Scientist: The target is the ATP-dependent Clp protease adapter protein ClpS from Syntrophus aciditrophicus: MQNETDVIKNFDQELNIEWEDKVMEPRMYRVILHNDHYTTMDFVVQILMTIFHKPAAQATRIMLDVHRKGQGVCGVYTYDIASTKIAQVHFMARQNEYPLRCSMDEV

The starting nanobody, numbered sequentially along its chain, is: EVQLVESGGGVVQPGGSLRLSCAASGFSLRNHFLYWYRQAAGIERELIASIILSAFTEYVDSVKGRFTISRDNSENTMYLQMNSLRAEDTGLYYCAAFDVGFLNEPIEVYWGQGTLVTVSS

A model of the two together, with the target as the first chain:
Amino acid sequence: MQNETDVIKNFDQELNIEWEDKVMEPRMYRVILHNDHYTTMDFVVQILMTIFHKPAAQATRIMLDVHRKGQGVCGVYTYDIASTKIAQVHFMARQNEYPLRCSMDEV
Amino acid sequence: EVQLVESGGGVVQPGGSLRLSCAASGFSLRNHFLYWYRQAAGIERELIASIILSAFTEYVDSVKGRFTISRDNSENTMYLQMNSLRAEDTGLYYCAAFDVGFLNEPIEVYWGQGTLVTVSS
């Protein structure tokens, strides 16, 4: 357990401060779908079930968040997994001529 | 006029079967996400079965293997076949249809009035 005591970091820390941030825990990212005028609700639910492995009820709730709130959270992943899922969403959307946008935010 | 009308509820002994119907008028079920909910006394309405993406069905664990949701587009009716009924299946059963379209369009949700199922032990 190491994180806390910034007080302890004087000399060890000047050498380690940024290193400790990078080592202590993996950074996690929310993957987010965004509303638009041309993508269908069916397609969004399909994306959530196939790429994000959501059960139908949860996929529908996330789709409704995109509809009502302008965006919906698909899941929380490490950077590499989130990046892969975003690429998969964009590939499938563009194959179907939809402008659906998927992004990530650090948690 | 847009309506969903349930029928087929009734009193049945444990182990029995019932088939609920949900007939739509004024719109086509083909382009909707379709659901059955139930509500026991004093409890919130719970989703029990769904058809989405034309034909993908999903069930809650408590009814899986016993209940089957289906749709007949030519009759514009959806069904819930309930087998091996138990006392805990007693409740008011509602059908629902969500009109799905473009992501940013208003959603229309239609509910039936409910049909009562009583499983007496």
């Amino acid at each position: 357990m190491q994180n806390e005591t910034d007080v302890i970091k004087n000399f060890d820390q000047e050498l380690n401060i940024e290193w400790e941030d990078k080592v202590m825990e993996p950074r996690m990212y929310r993957v987010i779908l965004h509303n638009d005028h041309y993508t269908t609700m069916d397609f969004v639910v399909q994306i959530l079930m196939t790429i994000f492995h959501k059960p139908a009820a949860q996929a529908t709730r996330i789709m409704l968040d995109v509809h009502r709130k302008g965006q919906g959270v698909c899941g929380v992943y490490t950077y590499d997994i989130a990046s892969t899922k975003i690429a998969q969403v964009h590939f499938m959307a563009r194959q179907n001529e939809y402008p659906l946008r998927c992004s990530m935010d650090e948690v | 006029e847009v309506q969903l009308v349930e029928s087929g509820g009734g009193v049945v002994q444990p182990g029995g079967s019932l088939r609920l119907s949900c007939a739509a008028s004024g719109f086509s079920l083909r382009n909707h996400f379709l659901y059955w909910y139930r509500q026991a006394a004093g409890i919130e309405r719970e989703l029990i079965a769904s058809i989405i993406l034309s034909a993908f069905t999903e069930y809650v664990d408590s009814v899986k293997g016993r209940f089957t949701i289906s749709r007949d587009n030519s009759e514009n009716t959806m069904y819930l076949q309930m087998n091996s009924l138990r006392a805990e299946d007693t409740g008011l059963y509602y059908c629902a249809a969500f009109d799905v379209g473009f992501l940013n369009e208003p959603i229309e949700v239609y509910w039936g009035q409910g049909t009562l199922v009583t499983v007496s032990s």

Colleague: Every structure and outcome here is a computed prediction, and none has been confirmed by experiment.

Scientist: What happens with S50M, I52F and F56W in the binder's CDR2, plus E105Q in CDR3?

Colleague: That variant is far less likely to bind, by the model. In the parent, I52 and F56 rest against target M49 and A56. Larger rings may crowd that helical surface, but with four replacements and no reliable pose, the cause stays open.

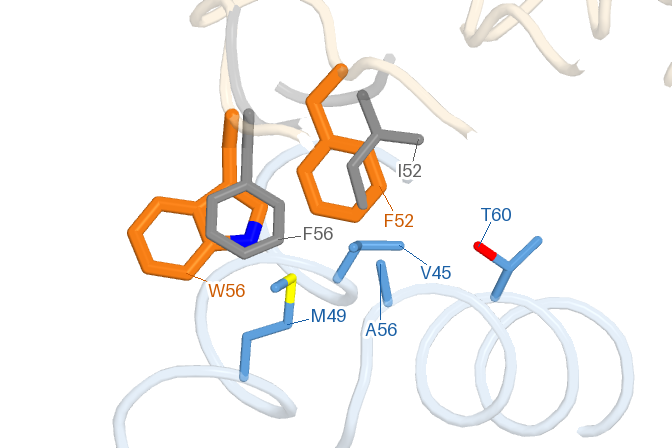
I52F and F56W near target V45, M49, A56 and T60, with old side chains gray, new ones orange and target residues blue. In every panel, a dashed line is a polar contact in that particular model; the discussion ignores those that don't recur across predictions.

Scientist: And F33S in CDR1, with F56Y, V100H and L103A?

Colleague: It comes out far behind in the prediction. The parent's L103 nestles among target N35, M41, V44, M63 and V66, while its F33 meets target D42 and V45. Shrinking both plausibly sacrifices hydrophobic packing, though the new pose is uncertain and no replacement can be singled out.

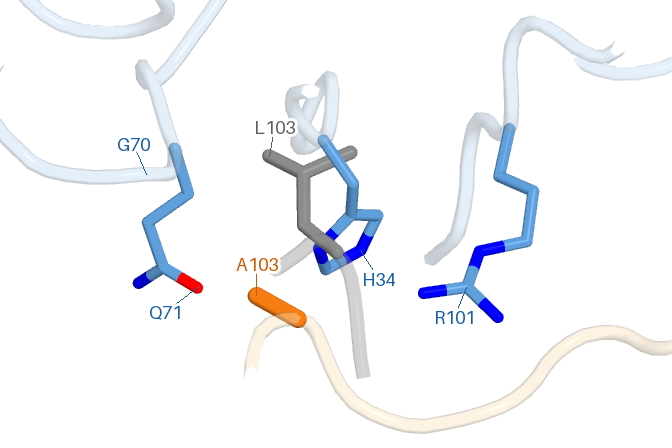
L103A with the old binder laid onto the new pose, showing target H34, G70, Q71 and R101.

Scientist: What about I107L alone, in CDR3?

Colleague: The prediction is essentially level, so the parent stays. Isoleucine touches target M41 and H67, whereas leucine keeps only M41, and binder L53 loses target V45. Those contacts seem to allow some slack.

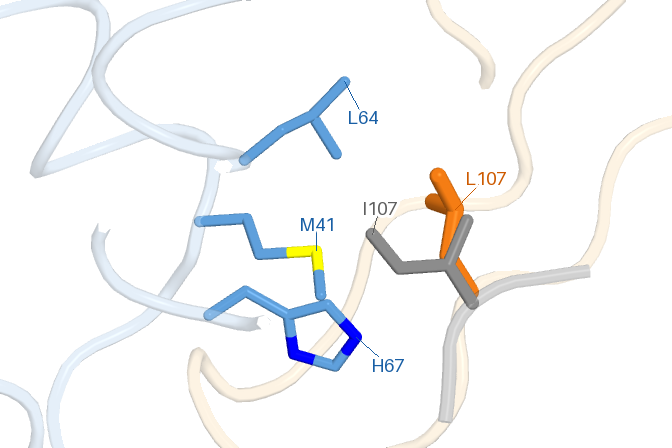
I107L beside target M41, L64 and H67.

Scientist: How does N104T fare in the same loop?

Colleague: It is about as likely to bind as the parent, by the model, and is not kept. Threonine gives up asparagine's contact with target D36 but preserves the hydrogen bond to target H37, suggesting that another small polar group can do the job.

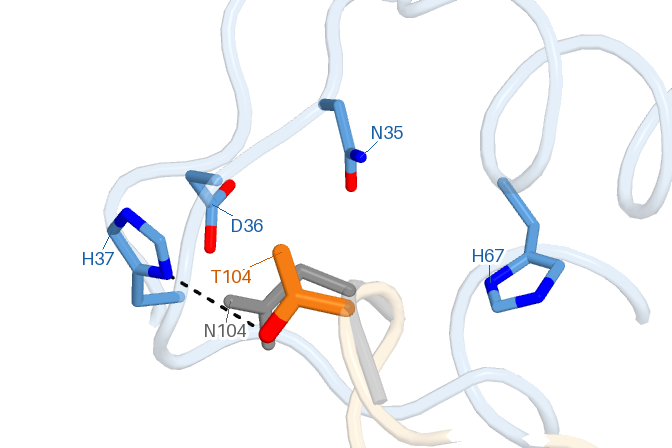
N104T with target N35, D36, H37 and H67.

Scientist: What does F102G do, also in CDR3?

Colleague: Predicted stability hardly moves, and the parent remains. The phenyl ring lies against target loop residues Y38 and T40, while glycine only grazes that loop. The ring appears dispensable, although new contacts from binder L103 to target T39 and binder I107 to target L64 may compensate.

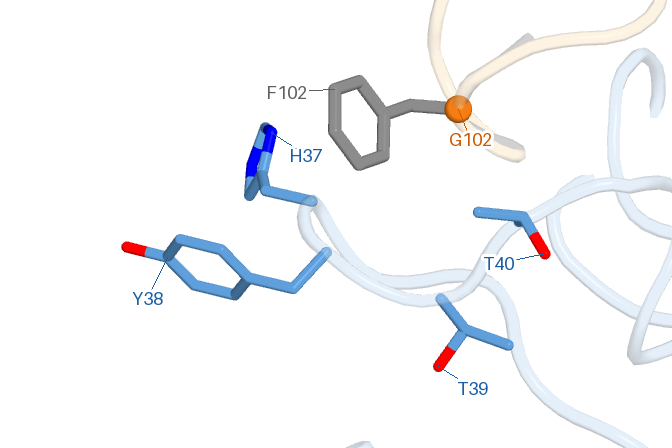
F102G beside target H37, Y38, T39 and T40.

Scientist: Suppose Y35Q, S50E, E58F and F102Y go in together, across all three CDRs.

Colleague: They are predicted to destabilize the complex. The parent's Y35 hydrogen-bonds to target T60, and its E58 to the backbone of target A56 and A57. A phenylalanine side chain cannot make such bonds, but the model finds no dependable pose, and the blame cannot be divided.

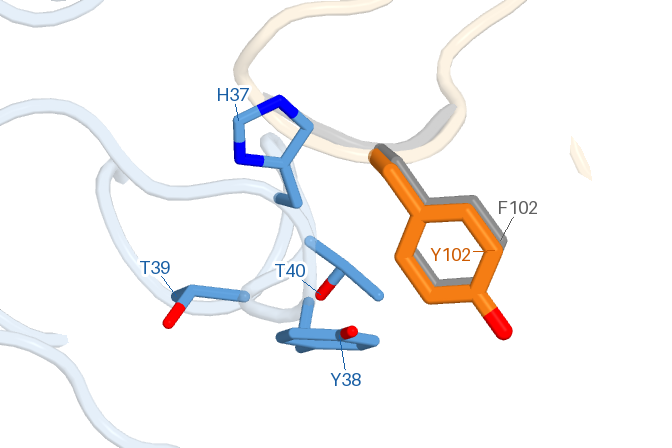
F102Y with target H37, Y38, T39 and T40.

Scientist: And L53Y, F56M and E58F in CDR2, with F102N?

Colleague: By the model, binding is much less likely. In the parent, L53 lies along target helix residues D42, V45 and Q46, and binder F56 and E58 both meet target A56. Reshaping that patch while removing glutamate's hydrogen bonds may be too disruptive, though the new contacts cannot be trusted.

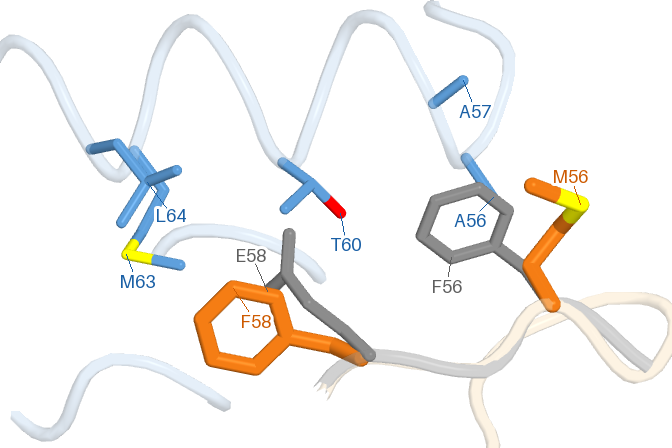
E58F and F56M with the old binder laid onto the new pose, showing target A56, A57, T60, M63 and L64.

Scientist: What does Y35Q do by itself?

Colleague: It comes out behind in the prediction, with no settled pose. Glutamine can form hydrogen bonds, but it is shorter and more flexible than tyrosine, so it may fail to reach target T60 or to support neighbouring binder residues.

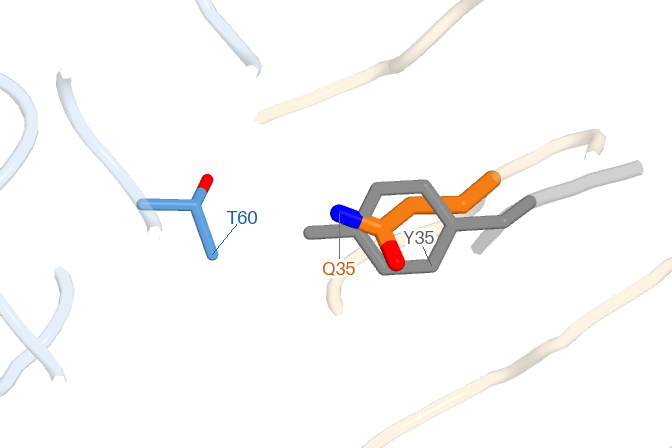
Y35Q and target T60.

Scientist: How about L103M in CDR3?

Colleague: This replacement is predicted to stabilize the complex, and the variant becomes the parent. Like leucine, methionine contacts target M41, V44, M63 and V66, and its backbone hydrogen-bonds to target T39 and H67. It trades packing against target N35 for T40 and H67. Its flexible, unbranched chain may adapt well to this largely hydrophobic pocket.

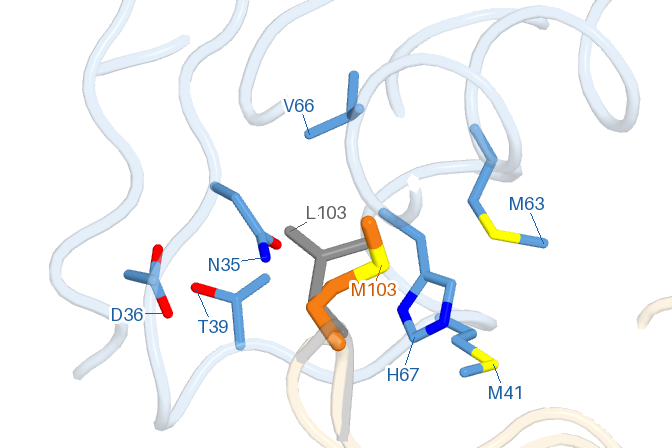
L103M among target N35, D36, T39, M41, M63, V66 and H67.

Scientist: On that parent, what does I52N do?

Colleague: The variant falls far behind in the prediction and cannot be placed with confidence. Isoleucine covers target M49 and A56, both nonpolar. A polar amide there would probably shed water without finding hydrogen-bond partners in return.

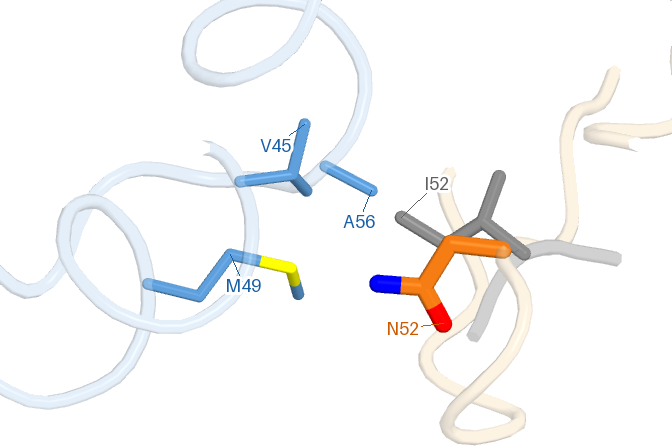
I52N near target V45, M49 and A56.

Scientist: And G101Q in CDR3?

Colleague: It is predicted to destabilize the complex severely. The backbone hydrogen bond with target M41 survives, but contacts shift elsewhere: binder V100 gains target D42, while binder L53 and F56 lose target V45 and A56, respectively. The local contacts don't explain so large an effect; perhaps the loop needs glycine's conformational freedom.

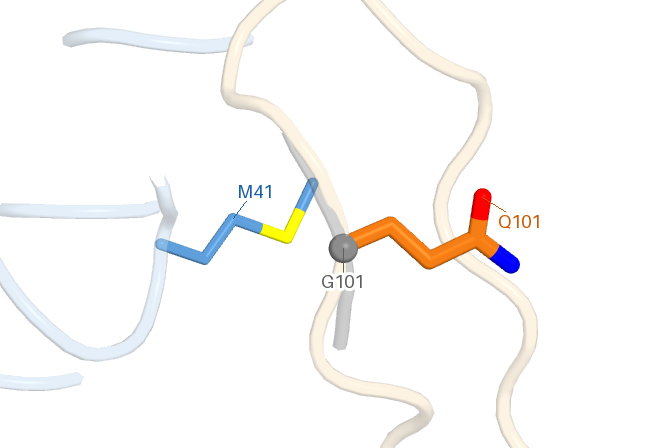
G101Q beside target M41.

Scientist: What about F98M, F102Y, M103I and I107L, all within CDR3?

Colleague: That variant probably comes out behind in the prediction, so the parent holds. Binder F98 leans on target L64, which M98 merely brushes, though binder L107 now reaches it. Binder Y102 keeps the ring's contacts, and I103 still occupies the pocket. No single cause stands out.

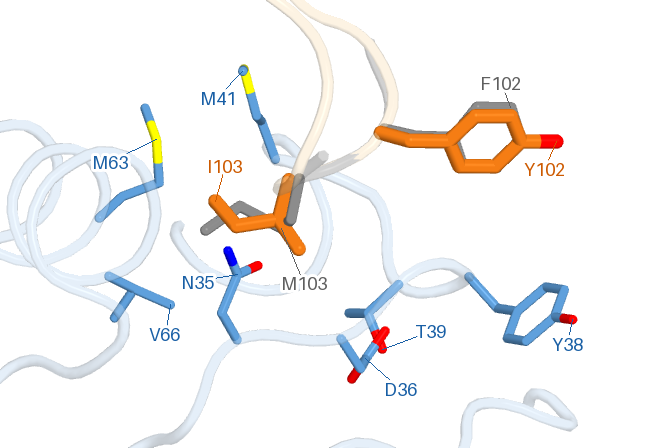
M103I and F102Y with target N35, D36, Y38, T39, M41, M63 and V66.

Scientist: How does I52F fare with V100Y, E105L and I107Y?

Colleague: The combination is far less likely to bind, by the model, and has no reliable pose. The parent's V100 and I107 both touch target M41, and its I52 meets target M49 and A56. Aromatic rings at all three may overfill those spaces, though their effects cannot be separated from that of E105L.

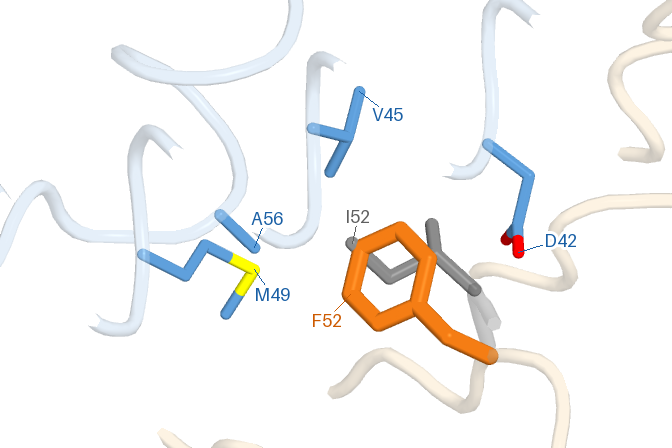
I52F near target D42, V45, M49 and A56.

Scientist: And M103I on its own?

Colleague: It comes out far behind in the prediction. Isoleucine retains both backbone hydrogen bonds and most pocket contacts, yet binder F56 loses target M49 and A56, and binder L53 loses target V45. Branching next to the backbone may seat the loop differently, at a cost to CDR2. The milder result in combination suggests that the surrounding residues matter.

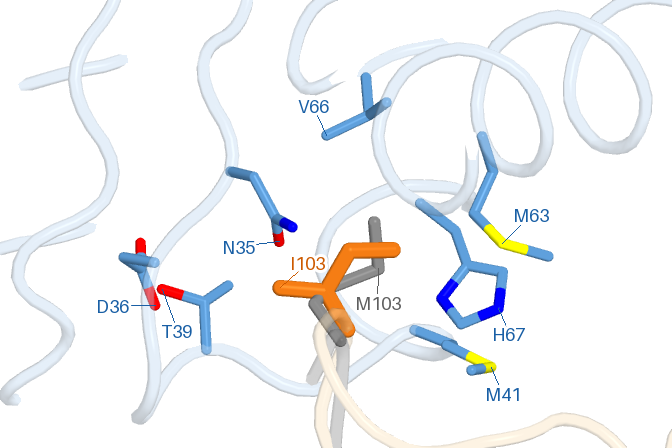
M103I among target N35, D36, T39, M41, M63, V66 and H67.

Scientist: What follows from F56Y alone?

Colleague: The prediction is about even, and phenylalanine stays. Either ring covers target M49 and A56, so the added hydroxyl seems to be tolerated without contributing much.

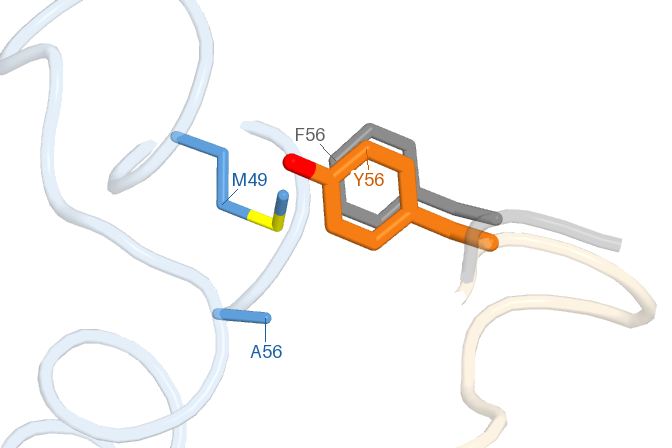
F56Y beside target M49 and A56.

Scientist: What about N104S?

Colleague: Serine makes this parent less likely to bind, by the model. It still touches target H37 but lacks asparagine's hydrogen bond to it, and binder F56 loses target A56. Threonine keeps that bond at no apparent cost, which points to its loss as a likely cause.

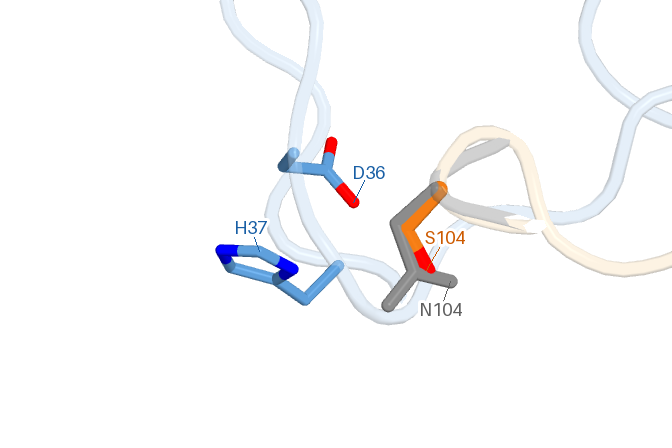
N104S with target D36 and H37.

Scientist: And F33Y in CDR1?

Colleague: It comes out far ahead in the prediction and becomes the parent. Phenylalanine touches target V45, whereas tyrosine lies against target D42 and hydrogen-bonds to it. Binder M103 also gains target T39. The hydroxyl plausibly gives the acidic side chain a partner while preserving the ring's bulk.

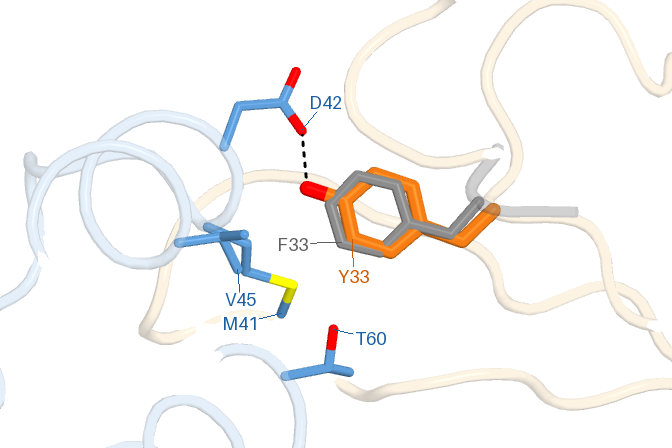
F33Y near target M41, D42, V45 and T60.

Scientist: With that in place, what do F98M, M103L, N104S and I107L do?

Colleague: Together they are predicted to stabilize the complex slightly, and all are carried forward. Binder M98 keeps target L64 but loses M63. Leucine, back at 103, regains target N35 and gives up packing against T40 and H67. Binder L107 keeps isoleucine's contacts, and binder Y33 adds target V45. Here binder S104 does hydrogen-bond to target H37, which may explain why serine is now tolerated. None of the four can take the credit alone.

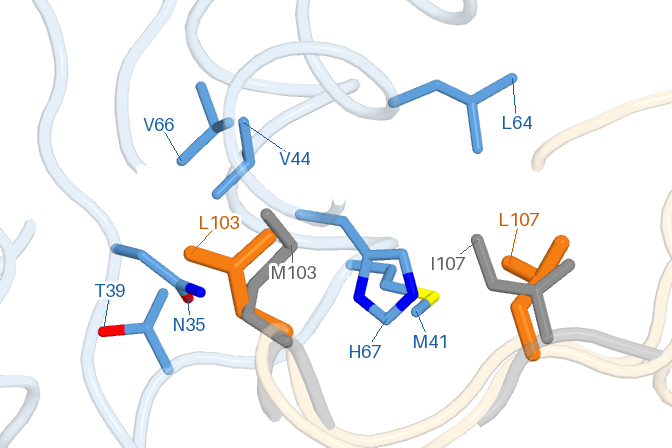
M103L and I107L among target N35, T39, M41, V44, L64, V66 and H67.

Scientist: How does F102R compare with that parent?

Colleague: It finishes level in the prediction and is not adopted. Arginine covers target Y38 and T40, as phenylalanine does, and adds a hydrogen bond to the backbone of Y38, while binder L107 loses target L64. An extra hydrogen bond need not bring a net gain.

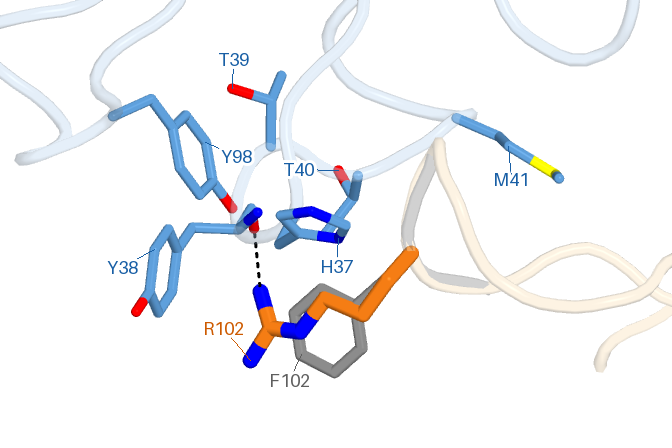
F102R with target H37, Y38, T39, T40, M41 and Y98.

Scientist: Which design ranks highest overall?

Colleague: The one carrying F33Y, F98M, N104S and I107L, which is far more likely to bind than the starting nanobody, by the model, and has a confidently predicted interface.

Its sequence is: EVQLVESGGGVVQPGGSLRLSCAASGFSLRNHYLYWYRQAAGIERELIASIILSAFTEYVDSVKGRFTISRDNSENTMYLQMNSLRAEDTGLYYCAAMDVGFLSEPLEVYWGQGTLVTVSS

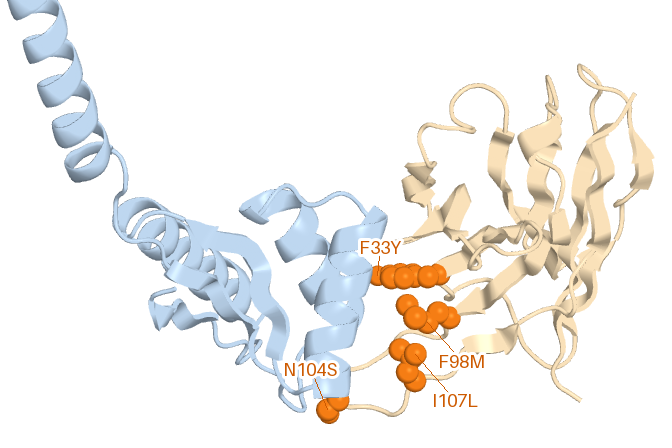
The whole final complex, with the target pale blue, the binder pale orange and side chains that differ from the start as orange spheres.

Scientist: So what does this target want from a binder?

Colleague: The predictions favor a CDR3 that puts methionine or leucine at 103 into the pocket formed by target M41, V44, M63 and V66. Methionine leads in the direct comparison, although the best design has leucine. Backbone hydrogen bonds to target T39, M41 and H67 appear to hold that loop in place. Around the anchor, the model favors glycine at binder position 101 and a small polar residue at 104 that can hydrogen-bond to target H37. Binder position 107 accepts leucine or isoleucine, and 102 tolerates side chains as different as glycine and arginine.

Outside CDR3, the clearest predicted gain comes from tyrosine at 33, paired with target D42. In CDR2, the favored designs keep hydrophobic I52 and L53 and a phenylalanine or tyrosine ring at 56 against the target's helices. They also retain binder E58, bonded to the backbone of target A56 and A57, though no variant isolates its contribution. Binder Y35 is preferred to glutamine, even though its bond to target T60 does not appear in the final interface.

The predictions argue against a polar amide at binder position 52, glutamine at 101, isoleucine at 103, and changes that cost 104 its hydrogen bond. They also disfavor the combinations that place several larger aromatic side chains against the target's helices at once.